The target is a Fic family protein from Mycoplasmatota.

Target sequence: MKIYQHDNELIGLILLFTLIQKYFSVFKYISFFKHLKPLYPDFEQGLKEANYYWDQGYPRIEMLHKTLIKVIKNSYEDLRLLAHRYEFDRELNKTNNVEGTILKGKEIFSKADLRKEHPNISDSTIQRTLDRMKAEGQIRSLGTGRSAKWQRIKPKNSVEVLELFTDSDF

Starting minibinder sequence: SEEEFREILDALEAHFRLGEALVEAGFSRPALERSLVLHAHDLAESIEDPEQRREFFRRFAERMEELRQ

Modelled complex:
């Protein structure tokens, strides 16, 4: 395959990507060109070697082959990281739901109260939320163990909120 | 280890799949075969167990024959 014109080079790259996508499903989720870009000098040299030695009857594609494998490998690594990020965001949403219940609920509550409200959230997620909110000063522990109670610490902004309501009633 | 060997076999398969795409794109099949020999040798350098190395090259030979069909 020879690419002599600017438009022919772009068309040739798109055709090559289409064929690679046929064999590598990772490119349904990860941009091939994202990972080709940092390797483009190696890819371009690989194309030159494949095209140059073709006219001599001994085309050499080893560099092109190696470069494209590296693009594919980097793309699968990126997909793995994306999958881990998705799982982290799911856990953050669960933590935020527990925190919302604590802020809107009873001043004094237990872990059992939270489990009842959130039956699909693990005890370890609930405990992490409690530990974080305690470290942030939003709640305090009233004991230890599985039956321990927790108390919401009254926010400092209570006076400011009351002033706003008074103005709004006007 | 078995996990490392499996990863090497997966890499070998990726080389062959990319090779099929390159042939479909019009690149030379003899050039691809030379490239596969080179890169298979490079992959095999990390295989310490002689039994695994023998199995690797057995699979390489089978896959190469399929490519030539």
């Amino acid at each position: 395959m020879k690419i002599y014109q600017h438009d022919n080079e772009l068309i040739g790259l798109i055709l090559l990507f289409t064929l690679i996508q046929k064999y590598f499903s990772v490119f349904k989720y990860i941009s091939f060109f994202k990972h080709l870009k940092p390797l483009y000098p190696d890819f371009e040299q690989g194309l030159k070697e494949a095209n140059y030695y073709w006219d001599q009857g001994y085309p050499r594609i080893e560099m092109l082959h190696k470069t494209l494998i590296k693009v594919i490998k980097n793309s699968y690594e990126d997909l793995r990281l994306l999958a881990h990020r998705y799982e982290f965001d799911r856990e953050l949403n669960k933590t935020n739901n527990v925190e919302g219940t604590i802020l809107k609920g009873k001043e004094i509550f237990s872990k059992a109260d939270l489990r009842k409200e959130h039956p699909n959230i693990s005890d370890s997620t609930i405990q992490r939320t409690l530990d974080r909110m305690k470290a942030e000063g939003q709640i305090r522990s009233l004991g230890t163990g599985r039956s321990a109670k927790w108390q919401r610490i009254k926010p400092k902004n209570s006076v400011e909120v009351l002033e706003l309501f008074t103005d709004s009633d006007f | 280890s078995e996990e490392e060997f499996r990863e090497i076999l997966d890499a070998l398969e990726a080389h062959f799949r990319l090779g099929e795409a390159l042939v479909e794109a019009g690149f030379s099949r003899p050039a691809l075969e030379r490239s596969l020999v080179l890169h298979a040798h490079d992959l095999a350098e990390s295989i310490e167990d002689p039994e695994q190395r023998r199995e690797f090259f057995r699979r390489f030979a089978e896959r190469m024959e399929e490519l030539r069909q």

All structures and outcomes here are computed predictions, and nothing has been measured in a lab.

What do the binder mutations A21S, L22A, F27L and L38F do to the starting design?

Prediction: The design is predicted to bind far worse and has no reliable pose. The original side chains meet target residues including L19, H65, L64 and E62, respectively. Shrinking the first three may remove nonpolar packing, but no single mutation can be blamed. The start remains the running best.

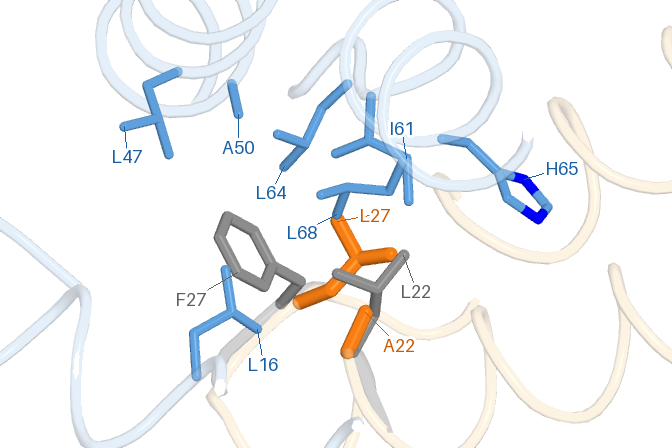
F27L and L22A, overlaid on the earlier pose near target L16, L64 and H65, with old side chains gray, new ones orange and target residues blue. These views use one predicted model apiece and draw its polar contacts as dashes; the text follows the consensus of the predictions, so the two can differ.

How does the start respond to A14F, A21M, L32H and H39R?

Prediction: These mutations are predicted to diminish binding and are dropped. In the binder's first helix, F14 reaches target Y76 and M21 keeps alanine's partners. In its second, H32 only grazes target I61, while R39 loses histidine's hydrogen bond to the target's E62 backbone and its contact with K66. Those losses may outweigh the gain.

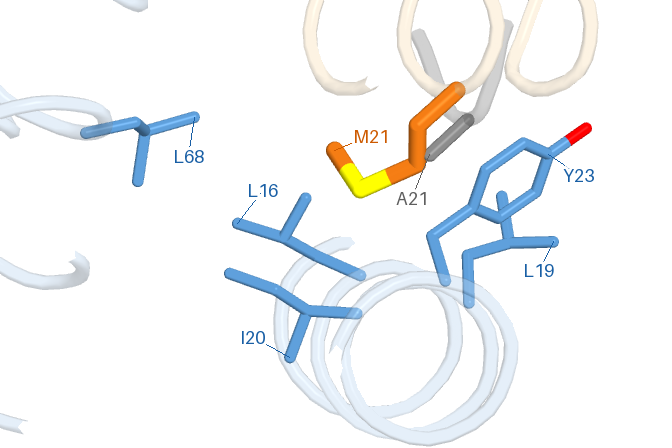
A21M beside target L19, I20 and Y23.

What about A14M with L38V?

Prediction: The predicted effect is positive, making this the running best. Where alanine only brushes target F24 and I69, binder M14 lies against both and extends to I72, K73 and Y76. A long, flexible, nonpolar side chain plausibly suits this largely hydrophobic patch. Binder V38 draws back from target E62, though its effect is not isolated.

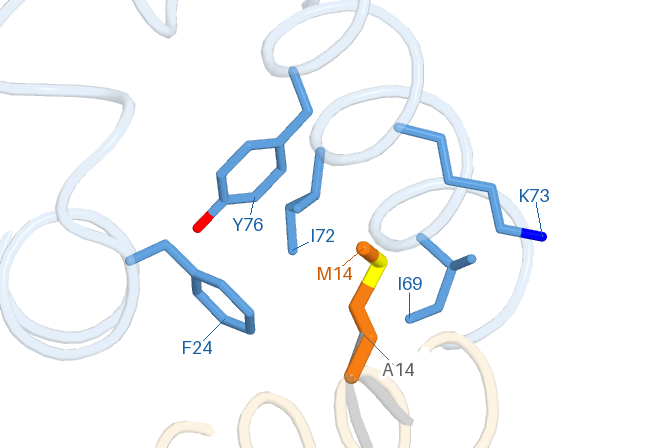
A14M among target F24, I69, I72, K73 and Y76.

With M14 and V38 carried forward, what follows from E20K, E24V and A31T?

Prediction: This design is predicted to bind worse than the running best. Binder K20 still meets target Y23, and T31 still meets target I61. V24 stays against target L19 but cannot form glutamate's salt bridge to K22 or hydrogen bond to Y23, which is the likeliest cost.

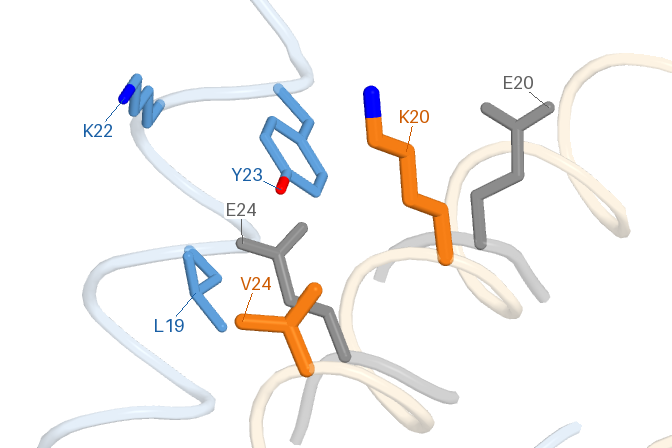
E24V and E20K near target L19, K22 and Y23.

How do H15Q, R17F and L32H fare?

Prediction: They are predicted to be strongly deleterious. In the binder's first helix, Q15 loses a backbone hydrogen bond to target H65 and contact with I69, while F17 gives up arginine's hydrogen bond to the target's Y23 backbone. Binder H32 again hardly reaches target I61. Loosening both helices at once may explain the size of the drop.

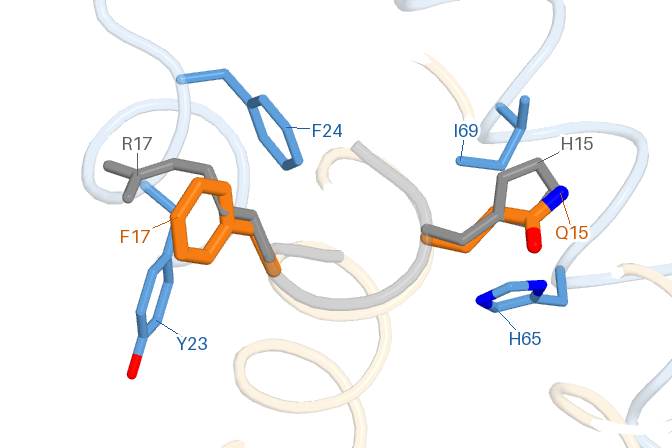
H15Q and R17F with target Y23, F24, H65 and I69.

What if the binder takes A25V, F27I and L32E?

Prediction: The predicted effect is strongly negative, and the binder cannot be placed with confidence. In the running best, these residues in and around the loop between the first two helices cover nonpolar target side chains, including L16, I61 and L64. A charge beside target I61 could be costly, although no new contacts are available to confirm it.

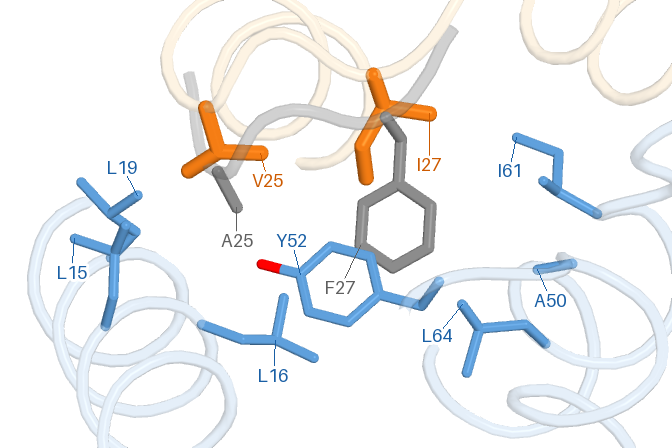
F27I and A25V, overlaid on the earlier pose near target L16, A50, Y52 and L64.

What is the effect of F5L, A11E and S28D?

Prediction: Together they are predicted to boost binding, and all three join the running best. On the binder's first helix, E11 turns a glancing contact with target K73 into a salt bridge. In the loop, D28 settles against target W54 and P59, where serine has no steady partner. Either gain may contribute. Binder position 5 makes no lasting target contact before or after.

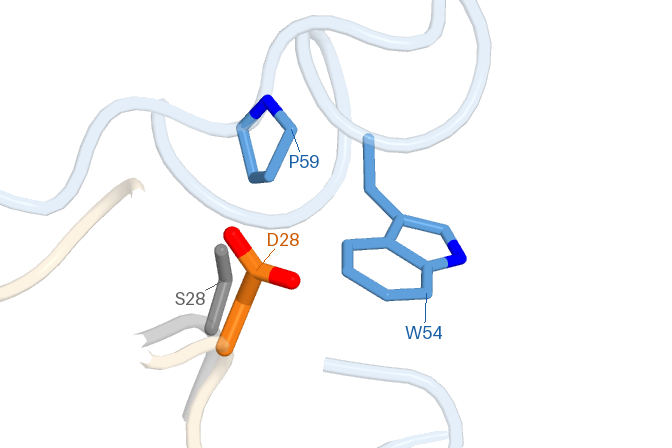
S28D next to target W54 and P59.

From this running best, where do E11I, M14Y and L22Y lead?

Prediction: The design is predicted to bind much worse, with no dependable pose. Isoleucine cannot keep the salt bridge to target K73, and a rigid tyrosine may fit less well than methionine around target I69 and I72. Binder L22 only skims target L16 and L68, but that need not mean there is room for a ring.

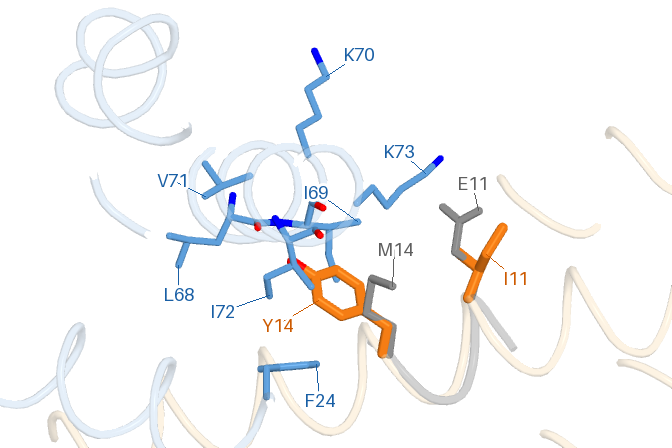
M14Y and E11I, overlaid on the earlier pose near target F24, I69, I72 and K73.

How does a design with L18H, F27M and R34Q compare?

Prediction: The set is predicted to diminish binding sharply, leaving the pose uncertain. Binder L18 sits among target I20, F24, L68, I69 and I72, a greasy pocket that probably disfavors polar histidine. R34Q also puts a hydrogen bond to the target's P59 backbone at risk, and F27M replaces the ring lying against target L16, I61 and L64.

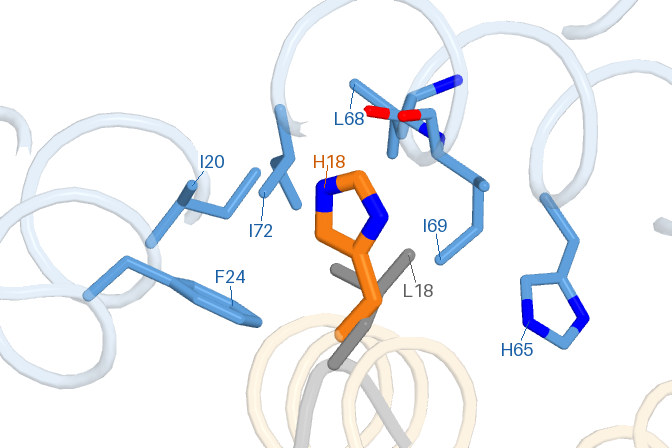
L18H, overlaid on the earlier pose among target I20, F24, L68, I69 and I72.

What happens with E24M, A25G and F27Y?

Prediction: The predicted effect is large and negative. Binder M24 keeps target L19 but loses the polar links to K22 and Y23. G25 trades packing against target L16 for a backbone hydrogen bond to K2, and Y27 exchanges target I61 for A50. Farther away, binder M14 loses target I69, I72 and K73, suggesting that the first helix shifts.

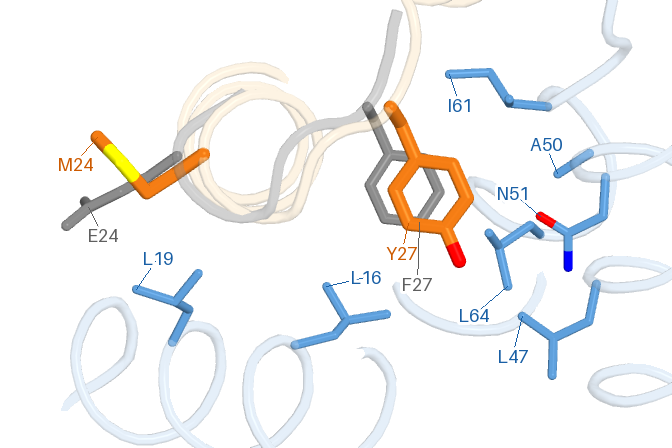
F27Y and E24M near target L16, L19, A50 and L64.

And if the mutations are R17K, L18Y and L22F?

Prediction: This combination is predicted to be highly deleterious, and no trustworthy complex emerges. Binder L18 and L22 lie a helical turn apart, both near target L68, so two aromatic replacements may overcrowd that face. R17K could also disturb packing against target Y23 and F24.

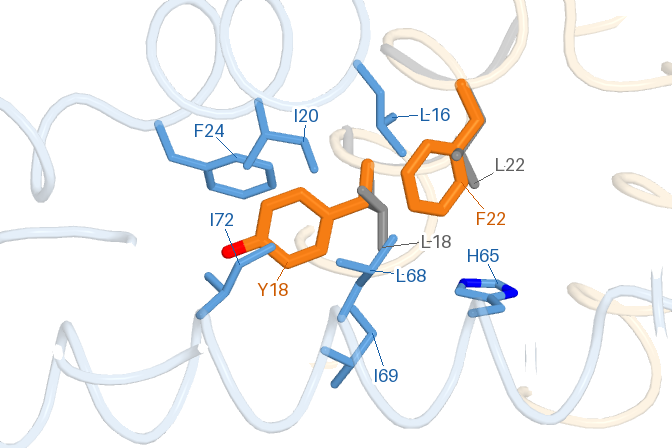
L18Y and L22F, overlaid on the earlier pose near target L16, I20, F24 and L68.

What do F27K, D28L and S35F bring?

Prediction: The binder is predicted to bind far worse, and its placement is unresolved. Its small S35 lies against target E62 and hydrogen bonds to H65, whereas phenylalanine lacks the hydroxyl and probably needs too much room. F27K brings charge to a nonpolar patch, and D28L replaces the residue resting on target W54 and P59.

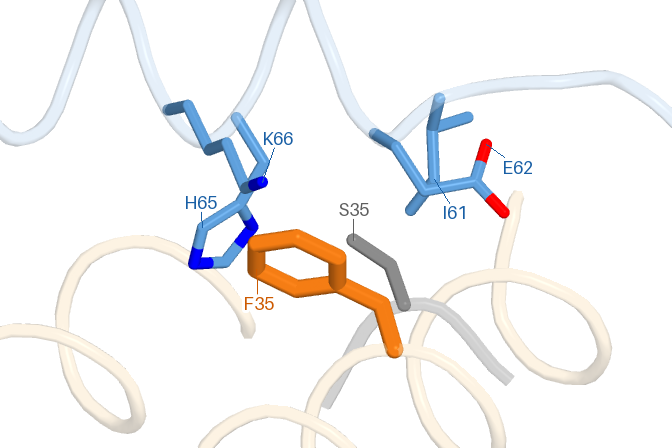
S35F beside target I61, E62, H65 and K66.

How does the running best respond to M14L, E20K and H39N?

Prediction: The mutations are predicted to be neutral overall and are not kept. Binder L14 holds target I72 and Y76 but covers less of the patch than methionine. K20 stays on target Y23. N39 hydrogen bonds to target H65 instead of the E62 backbone, which may help offset the lost packing.

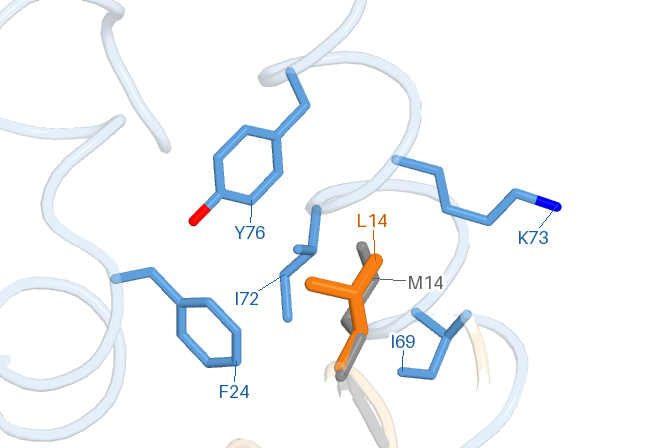
M14L with target F24, I69, I72, K73 and Y76.

What comes of E11P, A21L and A25K?

Prediction: They are predicted to diminish binding greatly, with no convincing pose. Proline removes the salt bridge to target K73 and may distort the first helix. Binder A21 faces target L19 and Y23, and A25 faces target L16, so larger side chains could hold the proteins apart.

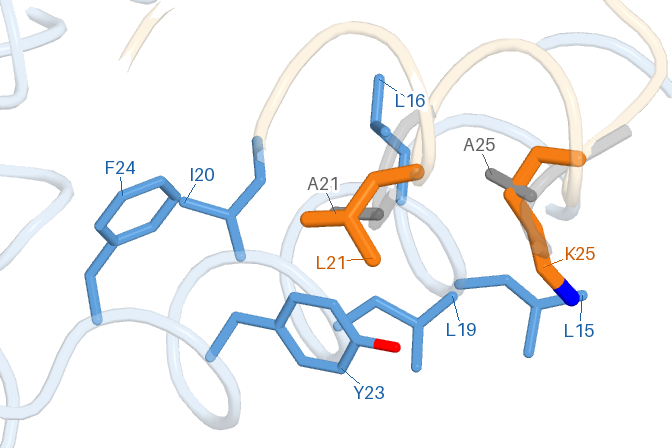
A21L and A25K near target L16, L19 and Y23.

What about L18A, E24Q, R34G and L36I together?

Prediction: The predicted effect is severely negative, and the new contacts cannot be trusted. Alanine would leave much of the pocket around target I20 and L68 empty, glutamine lacks the charge that pairs with target K22, and glycine has no side chain to lay against target Y58. L36I alters a neighbor of target H65. Any of these could contribute.

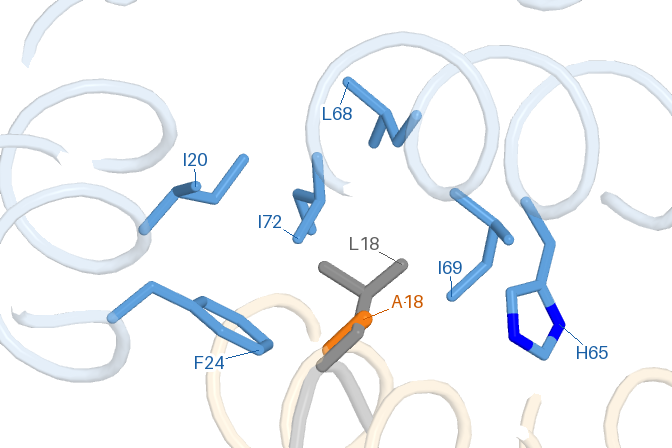
L18A, overlaid on the earlier pose among target I20, F24, H65 and L68.

How do F27V, L32V, H41N and E55R fare?

Prediction: This design is predicted to bind better and becomes the running best. Both valines keep contact with target I61. V27 gives up target L16 and L64, while binder L22 now packs against that same L16. Binder positions 41 and 55, in the second and third helices, have no steady target partner before or after. The contacts do not clearly explain the gain.

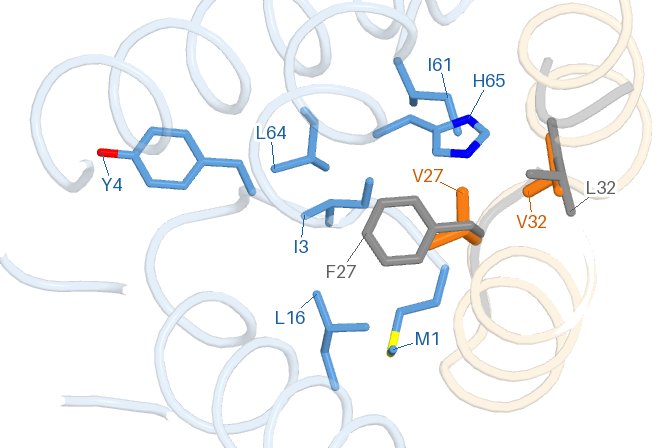
F27V and L32V near target L16, I61 and L64.

Which design is best overall?

The last one is, and it is predicted to bind far better than the start. It carries F5L, A11E, A14M, F27V, S28D, L32V, L38V, H41N and E55R.

Final sequence: SEEELREILDELEMHFRLGEALVEAGVDRPAVERSLVVHANDLAESIEDPEQRRRFFRRFAERMEELRQ

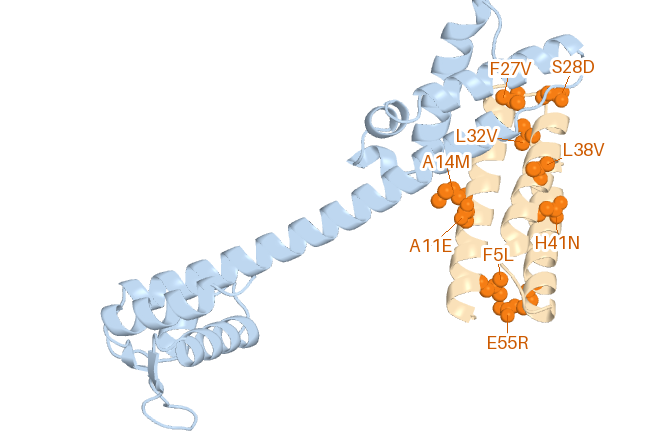
The final complex, with the target pale blue, the binder pale orange and side chains that differ from the start as orange spheres.

What does this target want from a binder?

Because the mutations come in groups, preferences at single positions are inferences. The predictions favor a first helix with leucine at 18, filling the pocket around target I20, F24 and L68, and a flexible nonpolar residue at 14, either methionine or leucine, reaching target I72 and Y76. They also favor keeping binder L22 and the small A21 and A25. Glutamates flank this core: binder E11 pairs with target K73, and E24 hydrogen bonds to target Y23, with a salt bridge to K22 in earlier designs.

In the loop and second helix, the favored combination puts valines at 27 and 32 against target I61 and aspartate at 28 against target W54 and P59. Binder R34 and H39 hydrogen bond to the target backbone, while binder H15 and S35 do so with target H65. Asparagine appears tolerable at 39.

The predictions disfavor designs that make binder position 18 tiny, polar or aromatic, put rings at 14, 22 or 35, enlarge 21 or 25, replace E24, or bring histidine or glutamate to 32. Added bulk is no sure gain, since the best design has smaller side chains than the start at 27, 32 and 38.